User: The target is ribulose-phosphate 3-epimerase from the PVC group.

Target sequence: MNSKPIQILPSILSARMGHLAEDCRRAMEAGADGLHVDIMDGHFVPNLTMGPDILRAVREAVPQAYLNVHLMVMRPDLYAPKFIAAGADTVLIHVESPCDLRATLAAIRAAGKRAGLTLNPETPVAALKGCEDLLDEVLIMTVHPGFGGQAFLESGLPKIAEIAQGLPTVDISVDGGINAETGVQCAAAGANILLAGSFLFKAANMRDAIAGMRWQVESARGAGS

Starting minibinder: DPELEWFKDRLREFISQFARLGRRIEDYKRERRRFRREGGSRRERRRLKKDKADIEEFGEYLVKAFAKYLREFAEYLKRKAQ

All structures here are computed, so every effect on binding is a prediction rather than a measurement.

How does the binder fare with arginine 46 to lysine and phenylalanine 58 to tyrosine?

Model: It ranks far higher and becomes the incumbent. Both replacements lie in helix 2. Position 46 has no lasting target contact either way, while Tyr58 rests against the target's Ala127, as phenylalanine does. This trial alone cannot separate their effects.

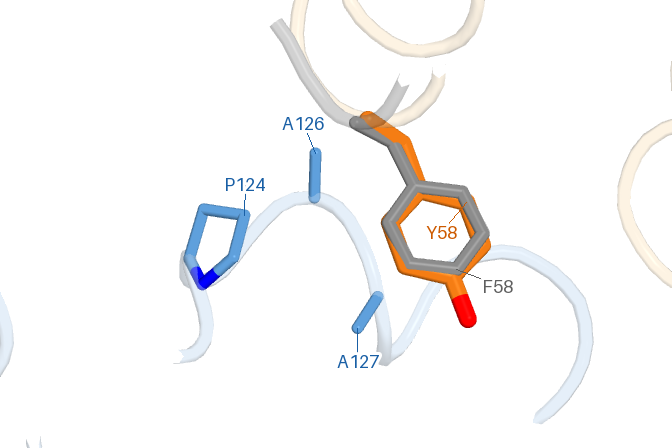
Phenylalanine 58 (gray) to tyrosine (orange), with target residues Pro124, Ala126 and Ala127 (blue). These views use one predicted model apiece and draw its polar contacts as dashes; the text counts only contacts that most of the models share.

User: What about reverting tyrosine 58 to phenylalanine?

Model: That ranks far lower, so Tyr58 stays. Lys46 is present in both designs, which isolates the tyrosine's contribution. Either ring meets the target's Ala127, so the hydroxyl appears to matter, though the contacts do not show why.

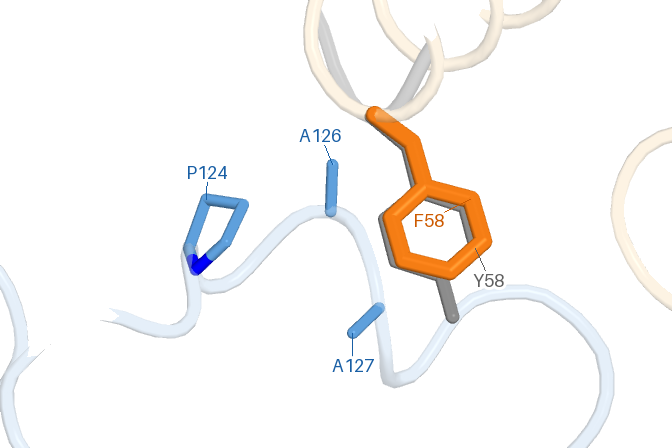
Tyrosine 58 to phenylalanine, beside target Pro124, Ala126 and Ala127.

User: And tyrosine 58 to asparagine?

Model: It ranks far worse than the incumbent. Where tyrosine sits against the target's Ala127, Asn58 only grazes that residue, Pro124 and Ala126. A polar group without the ring's reach seems insufficient.

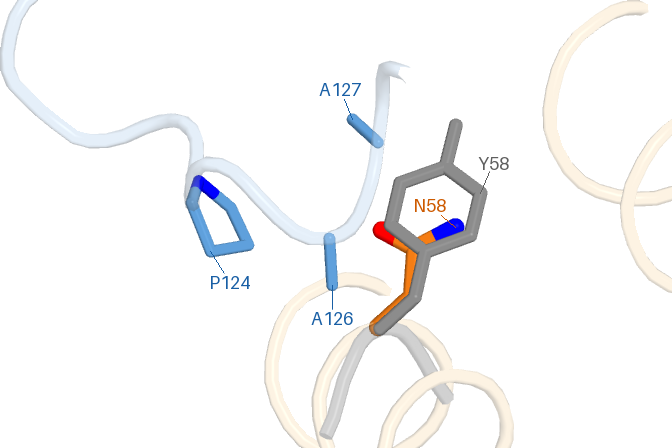
Tyrosine 58 to asparagine, beside target Pro124, Ala126 and Ala127.

User: What happens with glutamine 17 to tyrosine plus glutamate 57 to phenylalanine?

Model: The pair ranks far lower. In the incumbent, Gln17 on helix 1 brushes the target's Glu96, and Glu57 on helix 2 lies against target Pro124 and Ala126, near the like-charged Glu162. The variant has no reliable predicted placement. Either new ring might crowd the interface.

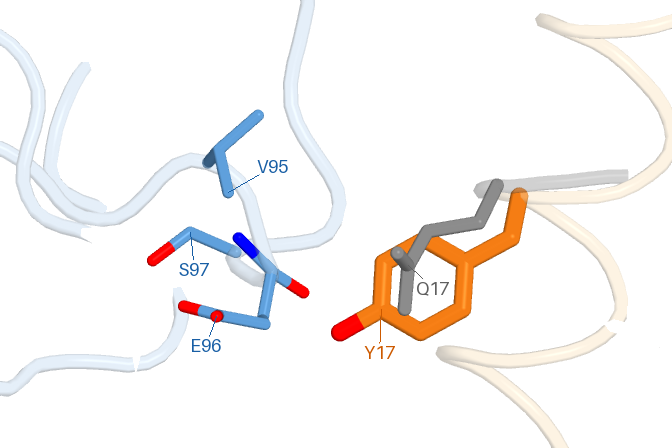
Glutamine 17 to tyrosine, overlaid on the incumbent's pose, with target Val95, Glu96 and Ser97.

User: How does arginine 12 to isoleucine do?

Model: It ranks about level, and the incumbent stays. On helix 1, Arg12 touches the target's Met74, while Ile12 also reaches Pro98. A hydrophobic side chain suits those neighbors, but the added contact brings no evident benefit.

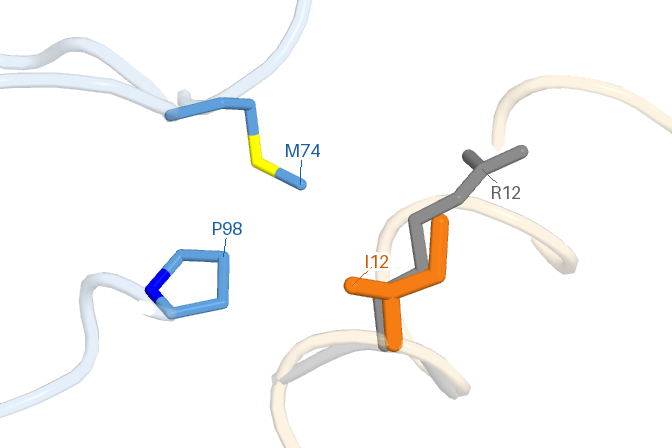
Arginine 12 to isoleucine, near target Met74 and Pro98.

User: And tyrosine 61 to arginine?

Model: This replacement ranks far worse. Tyr61, on helix 2, lies across the target's Glu122, Thr123 and Pro124 and hydrogen-bonds to Thr123. With arginine, the binder cannot be placed confidently. A flexible, charged chain probably cannot reproduce the fit of a flat ring bearing a hydroxyl.

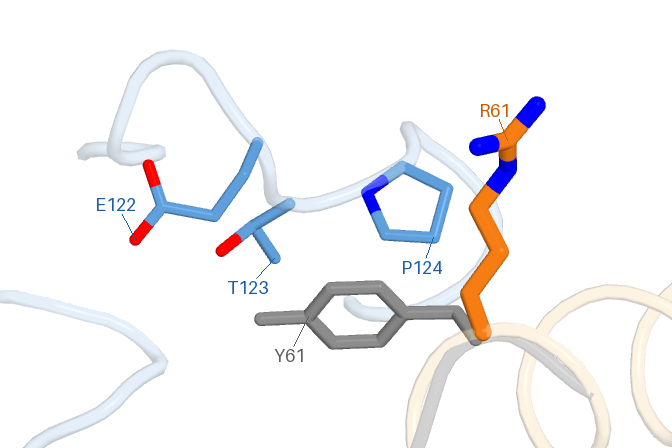
Tyrosine 61 to arginine, overlaid on the incumbent's pose, with target Glu122, Thr123 and Pro124.

User: What about glutamate 13 to glycine with glutamate 57 to phenylalanine?

Model: Together they rank far lower, with no dependable binding mode. Glu13, on helix 1, contacts the target's Phe44, Met74 and Pro98. Glycine removes that side chain and tends to loosen helices. However, Phe57 also appears in the earlier low-ranking pair, so glycine cannot be singled out.

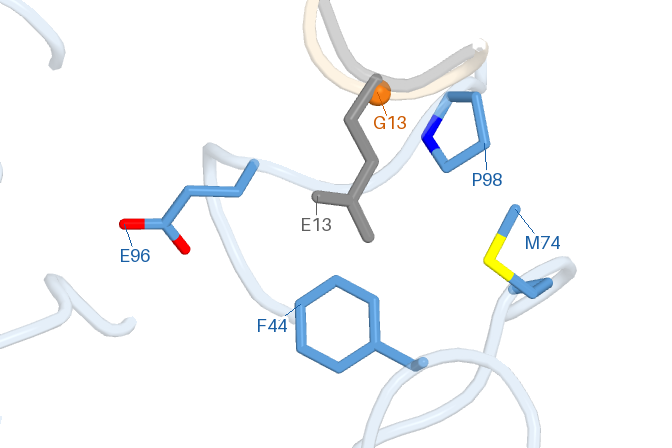
Glutamate 13 to glycine, among target Phe44, Met74, Glu96 and Pro98.

User: How does arginine 10 to glutamate compare?

Model: It ranks far worse. Arg10, on helix 1, hydrogen-bonds to the backbone of the target's His43. Glutamate is shorter, oppositely charged and unable to donate that bond, which may explain why the variant's placement becomes uncertain.

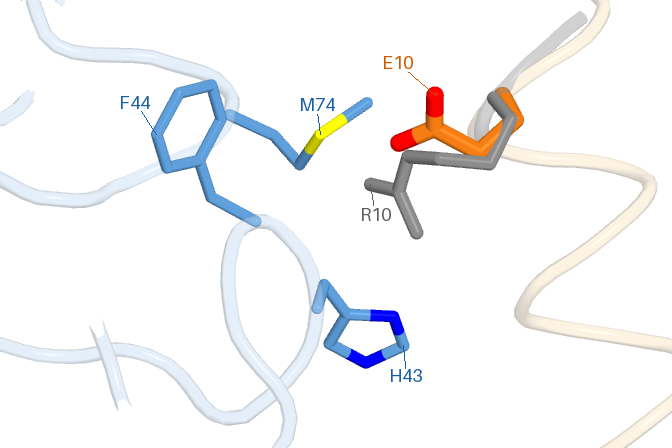
Arginine 10 to glutamate, overlaid on the incumbent's pose, with target His43, Phe44 and Met74.

User: And arginine 12 to tryptophan?

Model: The ranking hardly moves, so Arg12 remains. Like isoleucine, tryptophan keeps the contact with target Met74 and adds Pro98. Three very different side chains fare alike, suggesting a tolerant position.

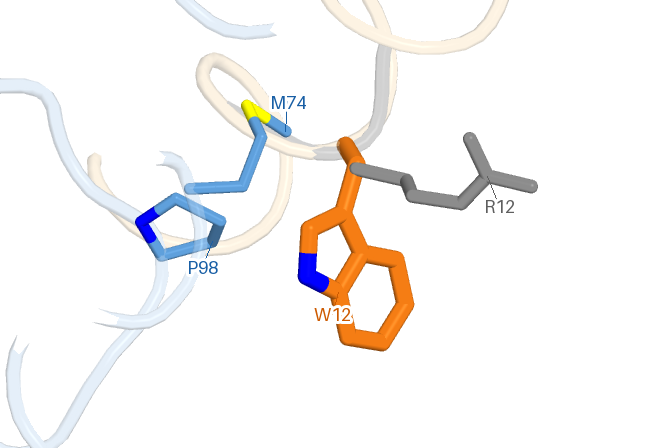
Arginine 12 to tryptophan, near target Met74 and Pro98.

User: What does glutamate 13 to methionine do?

Model: It ranks higher and becomes the incumbent. Met13 retains the contacts with target Phe44, Met74 and Pro98 and adds Glu96, while the binder's Arg10 gains a hydrogen bond to the Phe44 backbone. A flexible, nonpolar chain plausibly suits this largely hydrophobic patch better than a carboxylate, which is costly to shield from water.

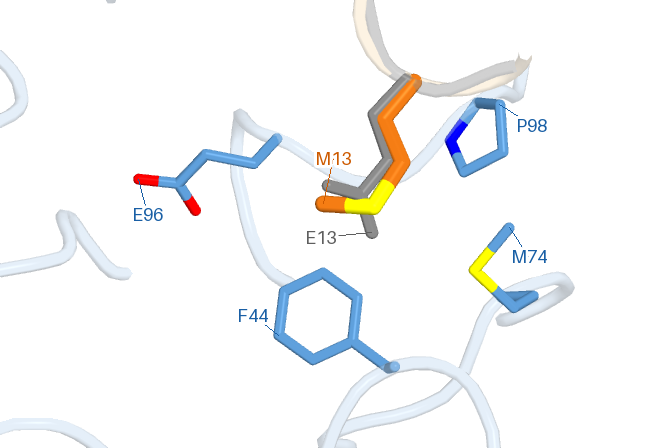
Glutamate 13 to methionine, among target Phe44, Met74, Glu96 and Pro98.

User: How about methionine 13 to tryptophan with tyrosine 61 to glutamine?

Model: That variant ranks far lower, and no convincing complex is predicted. Tryptophan may be too bulky for methionine's niche, while glutamine lacks the ring that covers target Glu122 through Pro124. Either or both could be responsible.

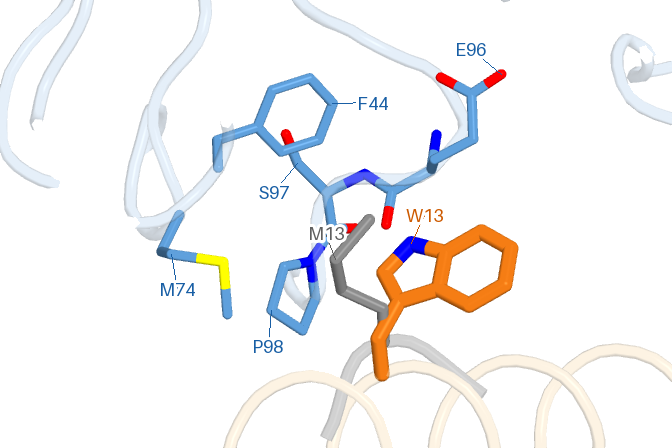
Methionine 13 to tryptophan, overlaid on the incumbent's pose, with target Phe44, Met74, Glu96 and Pro98.

User: And arginine 24 to leucine?

Model: Leucine ranks better and is carried forward. This helix 1 position loses its hydrogen bond to the backbone of target Ala126 but stays against Lys129. Removing a positive charge beside that lysine may help.

Other contacts rearrange, so the cause is uncertain. The binder's Arg20 trades hydrogen bonds to the target backbone at Val95 and Cys99 for one at Ala127. Binder Tyr58 gains contact with target Ala126, and binder Glu57 loses target Pro124.

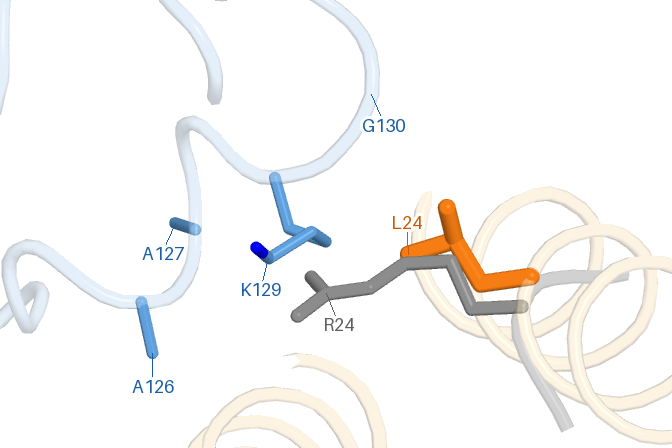
Arginine 24 to leucine, beside target Ala126, Ala127, Lys129 and Gly130.

User: What about serine 16 to tryptophan?

Model: It ranks about the same and is not kept. Ser16, on helix 1, touches the target's Pro98, and tryptophan extends to Cys99 and Asp100. Among other shifts, binder Arg20 moves its hydrogen bond back to target Val95, and binder Asp54 approaches the target's like-charged Glu162. The broader contact gives no net advantage.

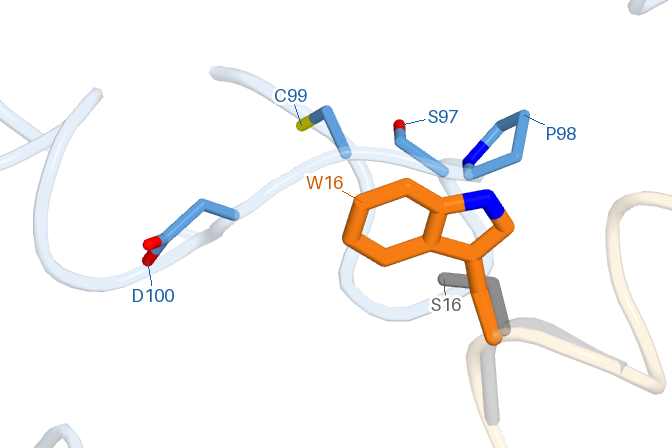
Serine 16 to tryptophan, along target Ser97, Pro98, Cys99 and Asp100.

User: How do aspartate 9 to asparagine and lysine 29 to glutamate fare?

Model: These helix 1 replacements rank level with the incumbent, which stays. Asn9 preserves the hydrogen bond to target His43 and the contact with Met74, though it fits less closely against the histidine. The bond apparently needs no negative charge. Position 29 has no persistent target contact in either form.

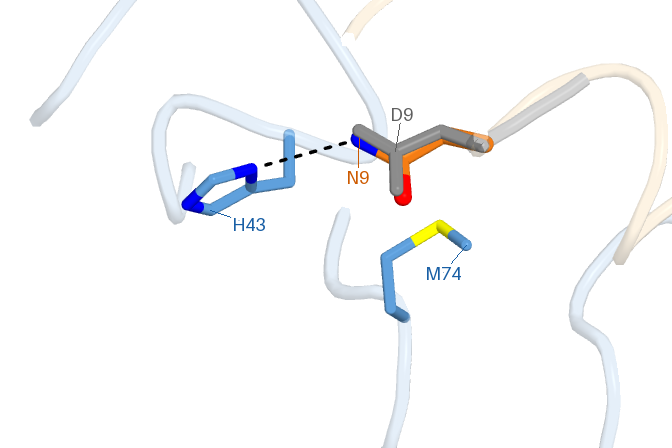
Aspartate 9 to asparagine, near target His43 and Met74.

User: And serine 16 to tyrosine?

Model: The rank is essentially unchanged, so serine stays. Tyr16 adds target Cys99 to the Pro98 contact, and binder Arg12 also settles against Pro98. As with tryptophan, there seems to be room for a ring but little reward.

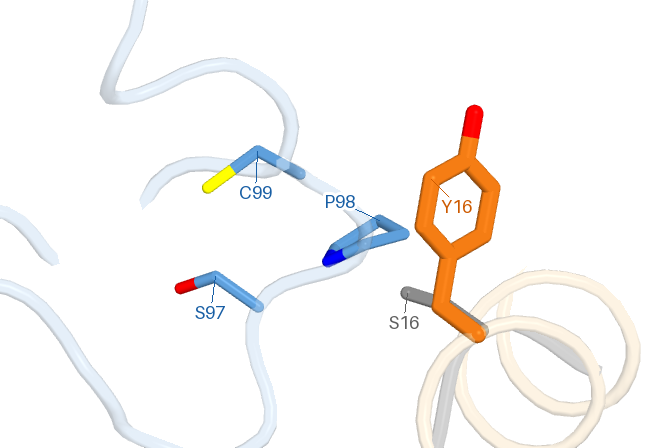
Serine 16 to tyrosine, along target Ser97, Pro98 and Cys99.

User: What happens with arginine 12 to leucine plus tyrosine 61 to leucine?

Model: The combination ranks far worse. Leu12 sits against target Met74 and Pro98, which the incumbent's arginine only skims. Leu61 keeps target Pro124 but loses Glu122 and Thr123, including the hydrogen bond, and binder Tyr58 loses target Ala126. Given the tolerance at position 12, losing Tyr61 is the likelier cause, though it is not isolated.

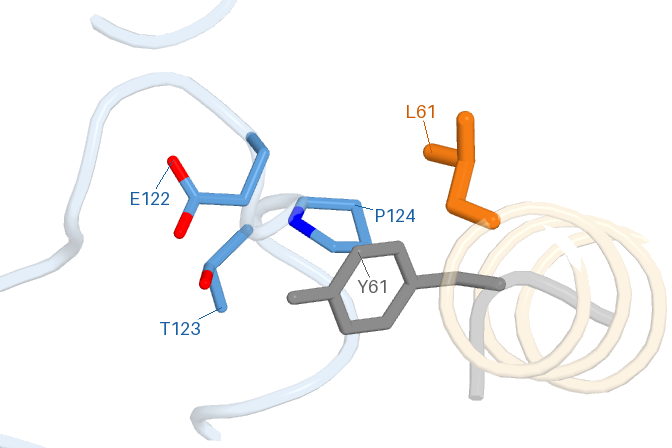
Tyrosine 61 to leucine, beside target Glu122, Thr123 and Pro124.

User: And arginine 20 to methionine with tyrosine 61 to valine?

Model: This trial ranks far lower, and the binder shifts. Arg20, on helix 1, contacts target Leu101 and hydrogen-bonds to the Ala127 backbone, whereas Met20 simply rests on Ala127. Val61 retains only target Glu122.

Binder Met13 also loses target Glu96 and Pro98. New contacts, including a salt bridge from binder Lys50 to target Glu162, apparently fail to compensate. Neither replacement can be blamed alone.

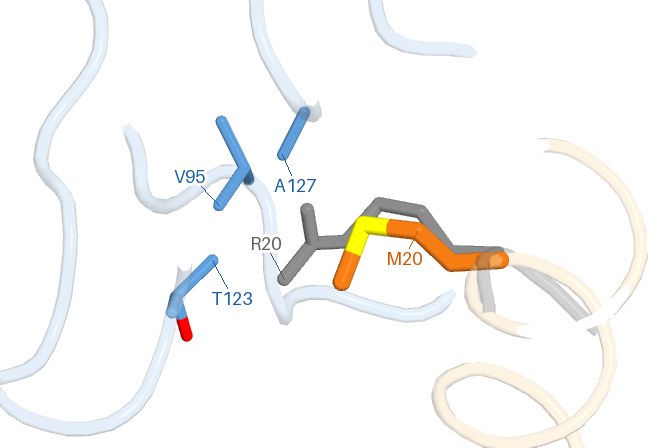
Arginine 20 to methionine, with the old binder overlaid on the new pose, near target Val95, Thr123 and Ala127.

User: Which design ranks best overall, and what does this target want?

Model: The best is the incumbent carrying glutamate 13 to methionine, arginine 24 to leucine, arginine 46 to lysine and phenylalanine 58 to tyrosine. It ranks far higher than the start, with a confidently predicted interface.

Its sequence: DPELEWFKDRLRMFISQFARLGRLIEDYKRERRRFRREGGSRRERKRLKKDKADIEEYGEYLVKAFAKYLREFAEYLKRKAQ

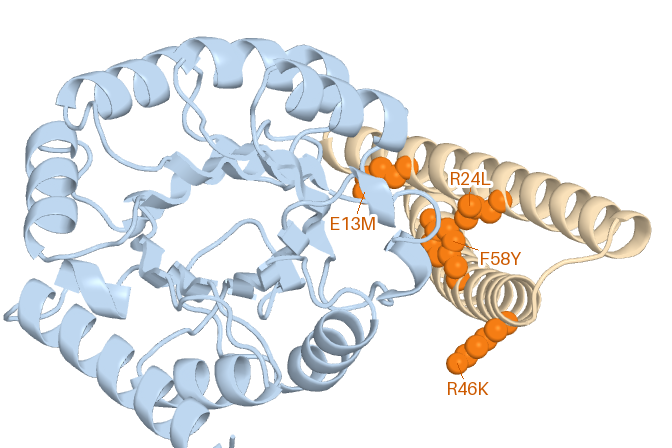
The final complex, with the target pale blue, the binder pale orange and side chains differing from the start as orange spheres.

The predictions favor two helices lying across the target's loops and neighboring helical residues. On helix 1, they favor Arg10 bonding to the backbone of target His43, a flexible hydrophobic Met13 against target Phe44, Met74 and Pro98, and an uncharged Leu24 beside target Lys129.

On helix 2, they favor tyrosines at 58, against target Ala126 and Ala127, and at 61, covering target Glu122 through Pro124 with a hydrogen bond to Thr123. Binder Asp51 and Asp54 form salt bridges with target Lys129, though no trial tests them.

Extra contact at binder positions 12 and 16 earns little. The predictions argue against reversing the charge at 10, removing the hydroxyl or ring at 58, or replacing Tyr61, and less certainly against phenylalanine at 57, which appears only alongside other replacements.